User: The target is HndB, a subunit of an NADP-reducing hydrogenase from Bacillota, though this sequence may be just one domain of it.

Target: MMKQIKSVDELMKFKEAALDKIKERKADGKTTIVVGMGTCGITAGAREVMMAIIDEIDKRNLSDVIVTQTGCAGMCQHEPIVEVNKPGTPQIVYGHLDEDKARRLVFEHVINGNVISEWALVQRD

Starting minibinder, 66 residues: SEARERMAAALGMSVEDFSRAIDLILADEEMPGNYIAFASELYEHVKEDTDMSRREFARVWLEIIA

Folding the sequences together gives this model.
């Protein structure tokens, strides 16, 4: 069934095709979630936060939400941090997250457009 | 590494070839910001050939790109 990626060249061609598809989704102004994955964030639990977000997106079939990572943002005392960019709502950087809060964040802000002001560190209109 | 061996097996590649491809992917300037979305596309491609769930696949991928 699935044996078509058997060489370096085939995997690199697959990568190019996947990136083209991803670029088209980003051009559509889709919601973006950015997880801080620098050393401080990882020590504070950023991998678990990322996994919870991926799990929620999968379970809820949110195929038009783009999840990314970034390095250290210089906010170690507030990590894990997650930035949500949803069209029609303010850009928010959230802090002090854990798995449960990350799942709630997907439900409230990503799906329903409701900013969780209690967790917000930075807001940009 | 064990993560690279698991992923190579899921793709039907030798770990040597997979590691070479991964080194190229990690050096690609277009990959930052796209690693998670790329993993999702890759999982859709191999999901019938692996016993890894989407969650476990993502965990293995995160280990590789760390």
């Amino acid at each position: 069934m699935m044996k078509q990626i058997k060489s370096v060249d085939e995997l690199m061609k697959f990568k190019e095709a996947a990136l083209d598809k991803i670029k088209e989704r980003k051009a559509d102004g889709k919601t973006t979630i950015v997880v801080g994955m620098g050393t401080c964030g990882i020590t504070a639990g950023a991998r678990e936060v990322m996994m919870a977000i991926i799990d929620e997106i999968d379970k809820r079939n949110l195929s038009d939400v783009i999840v990314t990572q970034t390095g250290c943002a210089g906010m170690c005392q507030h990590e894990p941090i997650v930035e949500v960019n949803k069209p029609g709502t303010p850009q928010i950087v959230y802090g002090h997250l854990d798995e449960d809060k990350a799942r709630r964040l997907v439900f409230e802000h990503v799906i329903n457009g409701n900013v969780i002001s209690e967790w917000a560190l930075v807001q940009r209109d | 590494s064990e993560a690279r061996e698991r992923m190579a097996a899921a793709l039907g590649m030798s770990v040597e070839d997979f590691s070479r491809a991964i080194d190229l992917i990690l050096a690609d300037e277009e990959m930052p910001g796209n690693y998670i979305a790329f993993a999702s596309e890759l999982y859709e491609h191999v999901k019938e050939d692996t016993d890894m769930s989407r969650r476990e696949f993502a965990r293995v991928w995160l280990e590789i790109i760390a």

Where does the binder sit?

Model: Its second and third helices meet the target's N-terminal helical region, where hydrophobic Val8, Leu11, Met12 and Phe14 lie near Lys15 and Lys21. Its fourth helix covers a patch around target Met51 and Ile54. All structures and outcomes here are computed, and none has been checked by experiment.

User: Taking that as the working design, what does F38R do?

Model: This candidate is predicted to bind far worse. Binder Phe38, in helix 3, nestles against target Phe14, Lys15 and Ala18. With arginine, the model cannot place the binder reliably, so the new contacts are unknown. A positive charge probably suits neither the hydrophobic surface nor the nearby lysine. The edit is dropped.

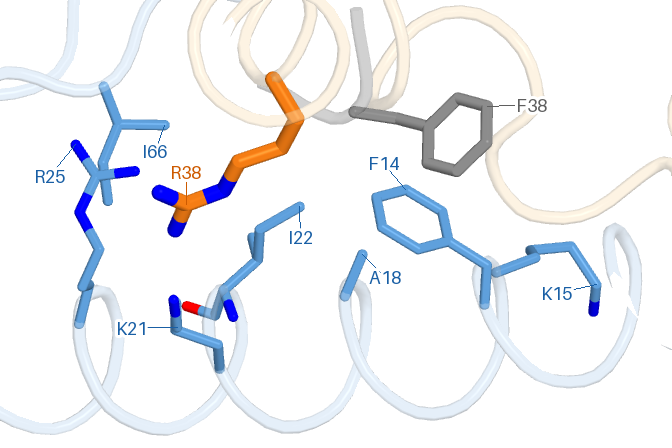
F38R laid onto the earlier design's pose, with the old side chain gray, the new one orange, and target residues including Phe14, Lys15 and Ala18 blue. Dashes in these pictures mark polar contacts in a single prediction; the description keeps to bonds found in a majority of the models.

User: What about A66Q, at the binder's C-terminus?

Model: It is computed to be favorable. Alanine only grazes target Arg47, whereas glutamine rests against it, suggesting that a longer polar side chain bridges the gap. A66Q enters the working design.

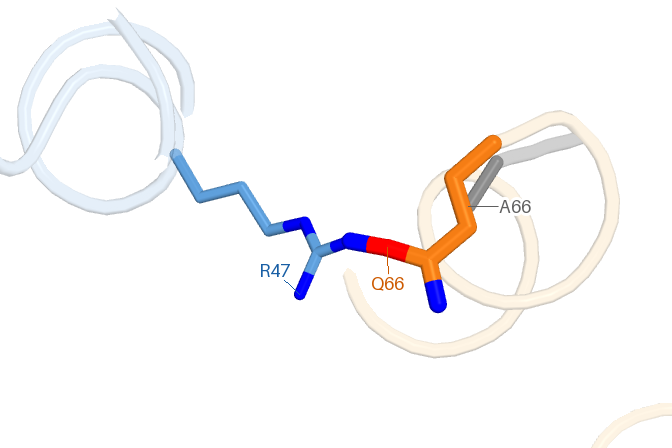
A66Q beside target Arg47.

User: And F38L together with R55L?

Model: The pair is favored by the calculation, and both edits are kept. Binder Leu38 still touches target Phe14 and Lys15, though no longer Ala18. In helix 4, binder Arg55 touches target Met51 and forms a salt bridge with Asp55, but sits near the target's positively charged Arg103. Leucine gives up the bridge, contacts Met51 and Asp55, and may relieve that repulsion. Binder Tyr35 and Ile36 also reach target Gln69. Neither edit can be credited alone.

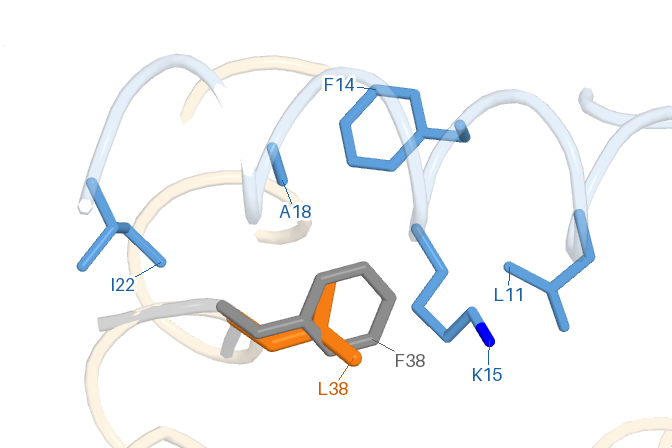
F38L among target Leu11, Phe14, Lys15, Ala18 and Ile22.

User: How does L42V fare?

Model: It is less likely to bind, by the model. Either side chain at this helix 3 position meets target Phe14, but with valine, binder Leu38 loses that ring and binder Ile36 loses target Gln69. The shorter, beta-branched residue may support the surrounding packing less well. The binder keeps Leu42.

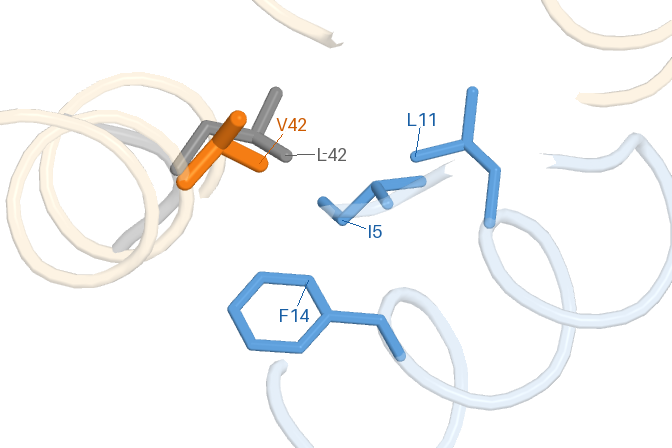
L42V with target Ile5, Leu11 and Phe14.

User: What happens with H45F, further along helix 3?

Model: Predicted binding is about the same. Histidine touches target Lys3, Ile5 and Phe14, and phenylalanine adds Met2 and Gln4. Wider coverage of the target's N-terminal loop brings no evident benefit, so histidine stays.

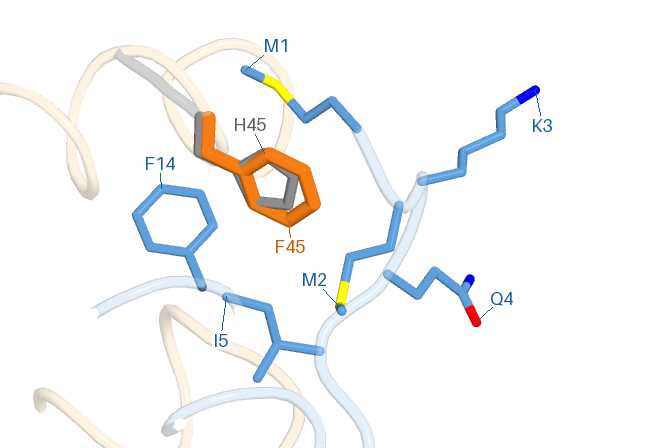
H45F beside target Met1 through Ile5 and Phe14.

User: And I36Y, near the start of that helix?

Model: The calculation disfavors it. Isoleucine contacts target Met50, Val67 and Gln69; tyrosine trades Gln69 for Ile54. Elsewhere, binder Ile25 and Arg59 part from target Leu11 and Met51, respectively. The bulky ring may nudge the binder out of position, and the edit is not kept.

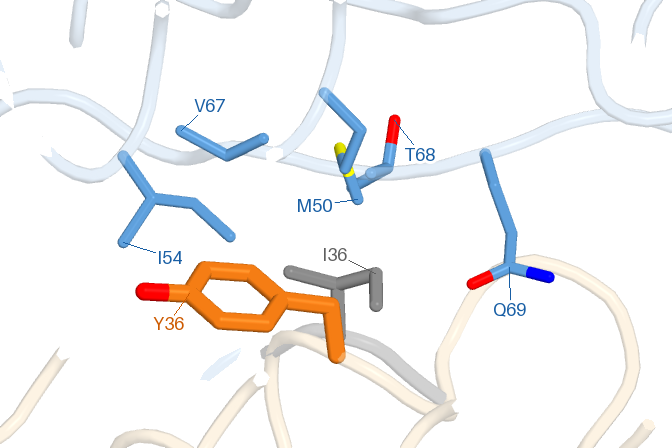
I36Y with target Met50, Ile54, Val67, Thr68 and Gln69.

User: What does P32E do in the loop before helix 3?

Model: This candidate is predicted to bind better and becomes the working design. Neither proline nor glutamate has a lasting contact with the target. Nearby, however, binder Asn34 gains target Ile22, and binder Ala37 forms a hydrogen bond with target Val67, backbone to backbone. Proline restricts backbone shape, so replacing it may let this segment settle more snugly.

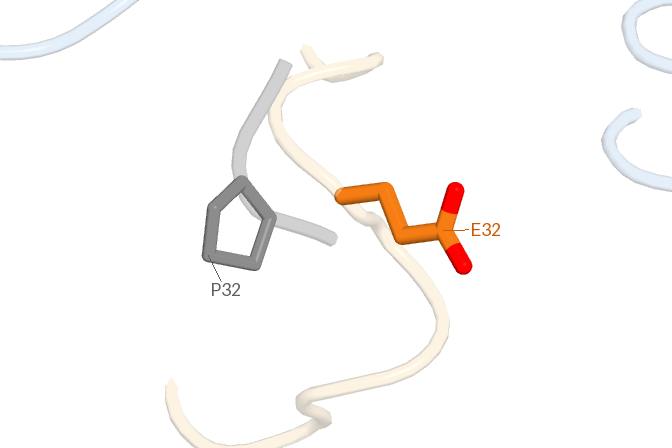
P32E, with no target residue close enough to be drawn.

User: How does H45F behave on this background?

Model: It is computed to be roughly neutral again. Here binder His45 touches target Met2, Ile5 and Phe14 and hydrogen-bonds to the backbone of Lys3. Phenylalanine loses the bond while adding contact with target Lys3 and Gln4, perhaps an even trade. The working design is unchanged.

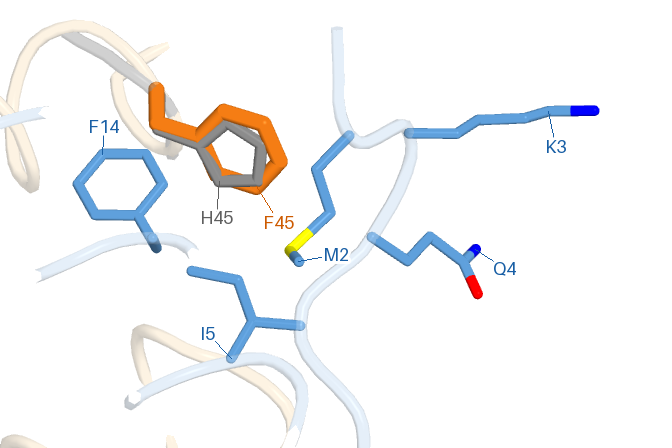
H45F with target Met2 through Ile5 and Phe14.

User: What about L38M combined with L42V?

Model: Together they are computed to be unfavorable. Binder Met38 keeps target Lys15 but exchanges Phe14 for Leu11, while binder Val42 still meets Phe14. Despite gains elsewhere, including a salt bridge from binder Glu30 to target Lys23, binder Ala37 loses its backbone bond and binder Ala58 leaves target Met51. L42V alone is disfavored on the earlier background, so methionine's own effect is unclear. Both leucines stay.

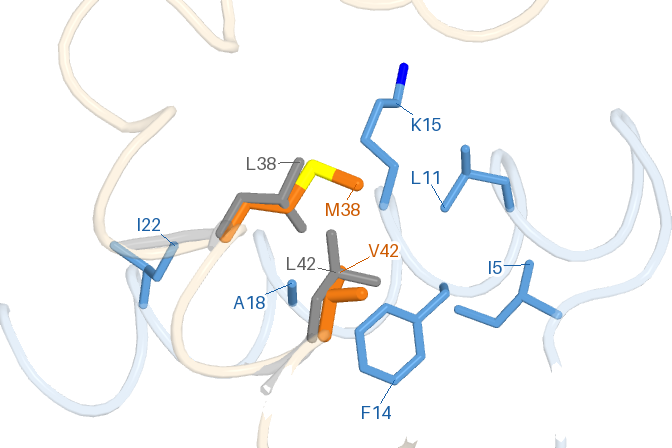
L38M and L42V with target residues including Leu11, Phe14 and Lys15.

User: And E41Y in helix 3 with R59W in helix 4?

Model: That candidate is less likely to bind, by the model. Binder Glu41 lies against target Phe14, Ala18 and Lys21, forming a salt bridge with the lysine. Tyrosine adds target Ile22 but cannot pair charges. At binder position 59, tryptophan keeps target Met51 and adds Arg47. Binder Ala37 also loses its backbone bond. The lost polar interactions may outweigh the added packing, though the two edits cannot be separated. Neither is kept.

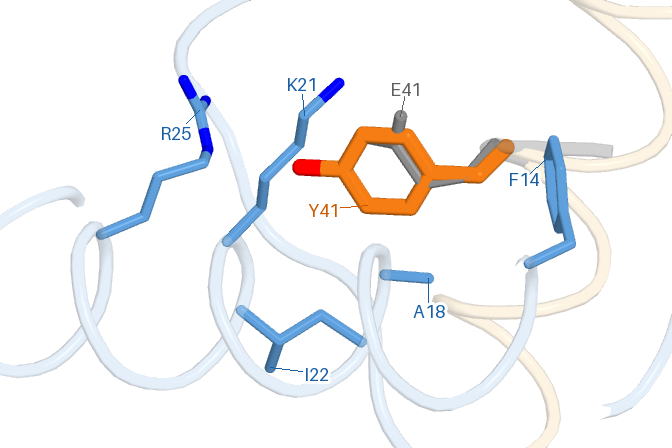
E41Y with target Phe14, Ala18, Lys21, Ile22 and Arg25.

User: What does R20K do in helix 2?

Model: The calculation shows no real preference. Both side chains lean on target Val8, probably through their hydrocarbon stems, and both carry a positive charge. Arginine stays.

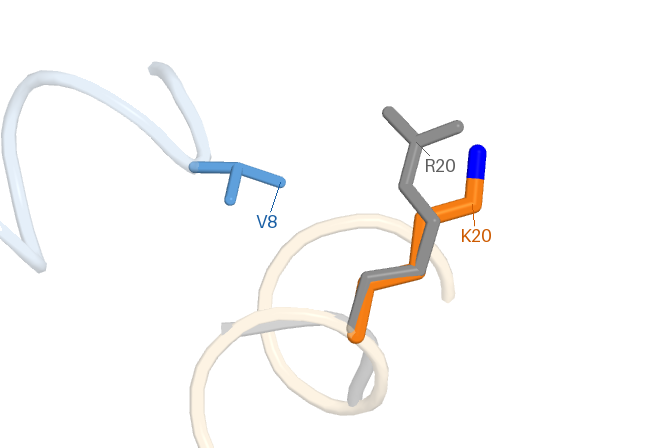
R20K beside target Val8.

User: How about L42Y?

Model: It is predicted to bind worse. Tyrosine retains target Phe14 and reaches Leu11, but binder Leu38 loses Phe14, binder Asn34 loses target Ile22, and the backbone bond to target Val67 disappears. With smaller valine also disfavored, leucine's size and shape seem to suit this spot, and it remains.

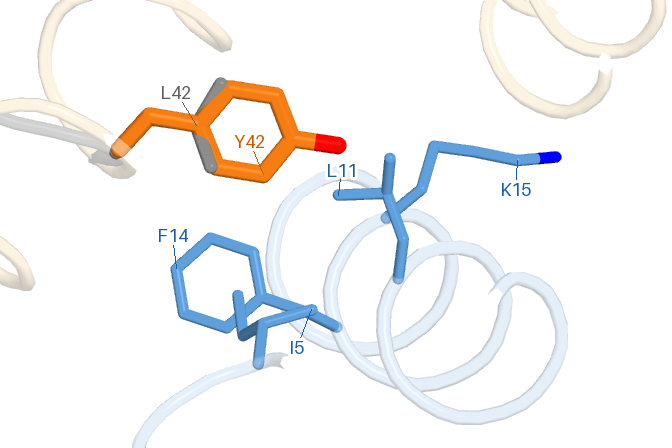
L42Y among target Ile5, Leu11, Phe14 and Lys15.

User: And L24R with H45Y?

Model: This candidate is about as likely to bind as the working design, by the model. In helix 2, arginine touches target Met12 as leucine does. Binder Tyr45 keeps target Ile5 and Phe14, swaps Met2 for Gln4, and lacks the hydrogen bond to Lys3. Binder Asn34 and Ala37 also lose their links to target Ile22 and Val67, so the contacts do not explain the even result. Neither edit is adopted.

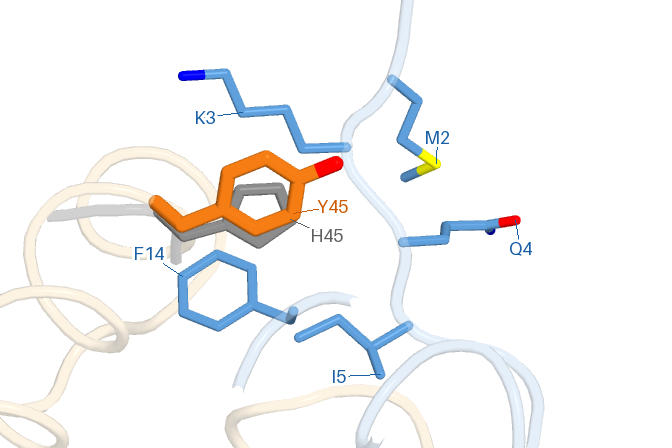
H45Y beside target Met2 through Ile5 and Phe14.

User: What happens with E41W?

Model: It is strongly disfavored by the calculation. Tryptophan touches the same target residues as glutamate, Phe14, Ala18 and Lys21, without the salt bridge. Hydrogen bonds from binder Asn34 to target Lys26 and from binder Ala37 to target Val67 also vanish. Its bulk may compound the loss of charge by disturbing those bonds. Glutamate stays.

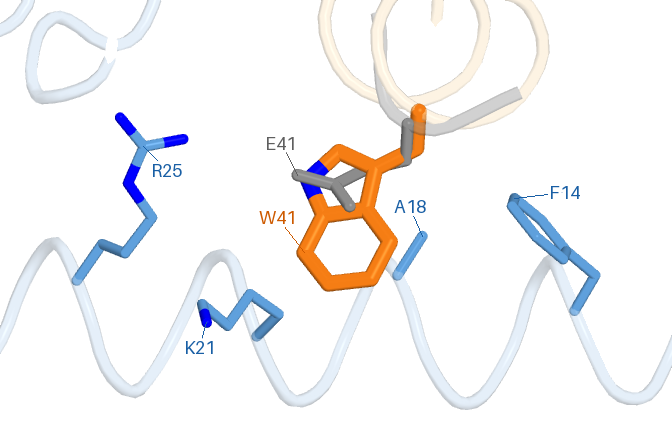
E41W with target Phe14, Ala18, Lys21 and Arg25.

User: What about E41S paired with L62F?

Model: The pair is computed to be unfavorable. Serine retains only target Phe14, giving up Ala18 and the Lys21 bridge. In helix 4, phenylalanine extends leucine's contact with target Met51 to Met37 and Met50. The hydrogen bonds to target Lys26 and Val67 are again absent. Losing glutamate is a plausible cause, but L62F is not tested alone, and both edits are dropped.

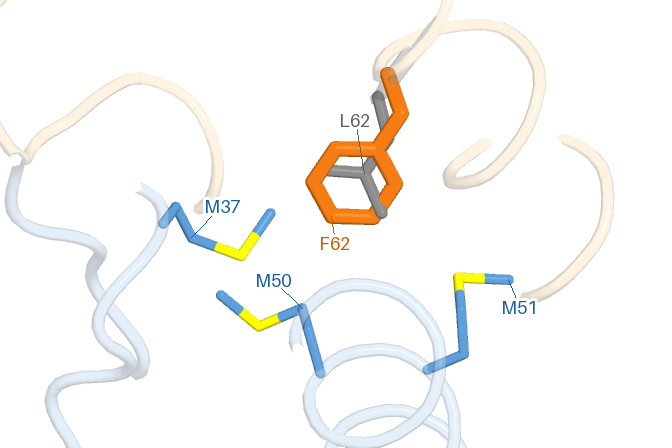
L62F with target Met37, Met50 and Met51.

User: And E41F?

Model: This one is predicted to bind worse and is set aside. Phenylalanine keeps glutamate's neighbors and adds target Ile22, while binder Glu30 pairs with target Lys23. The hydrogen bonds to target Lys26 and Val67 survive this time, which makes the missing salt bridge to target Lys21 the likeliest cost shared by all the replacements at this position.

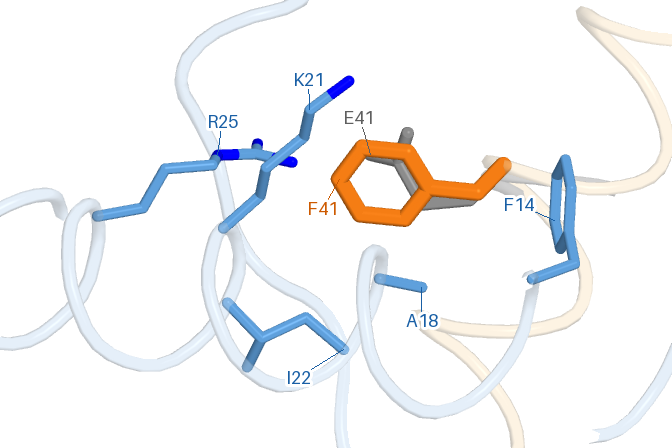
E41F among target Phe14, Ala18, Lys21, Ile22 and Arg25.

User: How does M31K fare, in the loop before helix 3?

Model: The calculation disfavors it. Methionine spans target Lys15 and Leu19, whereas lysine touches only Leu19, and binder Asn34 loses target Ile22. The new positive charge may be repelled by target Lys15. Methionine is retained.

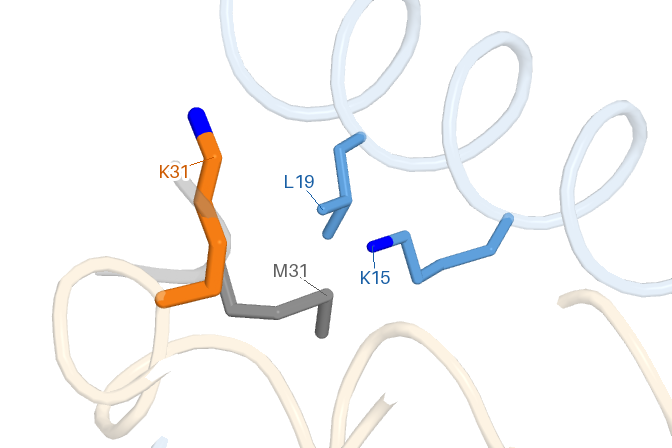
M31K beside target Lys15 and Leu19.

User: Which design comes out best overall?

Model: The working design carrying P32E, F38L, R55L and A66Q. It is predicted to bind far better than the start, with a confidently modelled interface.

Final sequence: SEARERMAAALGMSVEDFSRAIDLILADEEMEGNYIALASELYEHVKEDTDMSRLEFARVWLEIIQ

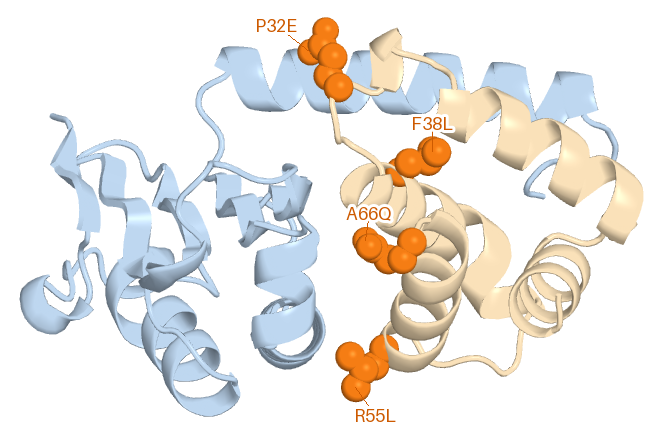
The whole final complex, with the target pale blue, the binder pale orange, and side chains that differ from the start as orange spheres.

User: So what does this target want from a binder?

Model: The predictions favor hydrophobic cover for its N-terminal helical region. Binder Leu38 and Leu42 meet target Phe14, binder Met31 meets target Lys15 and Leu19, and the unedited binder Met13, Phe18, Ala21 and Ile25 surround target Leu11. Acidic residues complement the target's lysines: binder Asp28 pairs with Lys15, and binder Glu41, whose every replacement appears in a disfavored candidate, pairs with Lys21.

Near the target's strand, they favor isoleucine over tyrosine at binder position 36 and glutamate over proline at 32, with binder Ala37 bonded to the backbone of target Val67. Along helix 4, binder Leu55, Ala58 and Leu62 offer nonpolar surface to target Met51, although R55L is supported only together with F38L. A terminal glutamine reaches target Arg47.

Binder positions 20, 24 and 45 tolerate the edits tried, without gain. The predictions argue against positive charge at binder positions 31 and 38, valine or tyrosine at 42, and giving up the salt bridge at 41 for a large ring, even one that touches more of the target.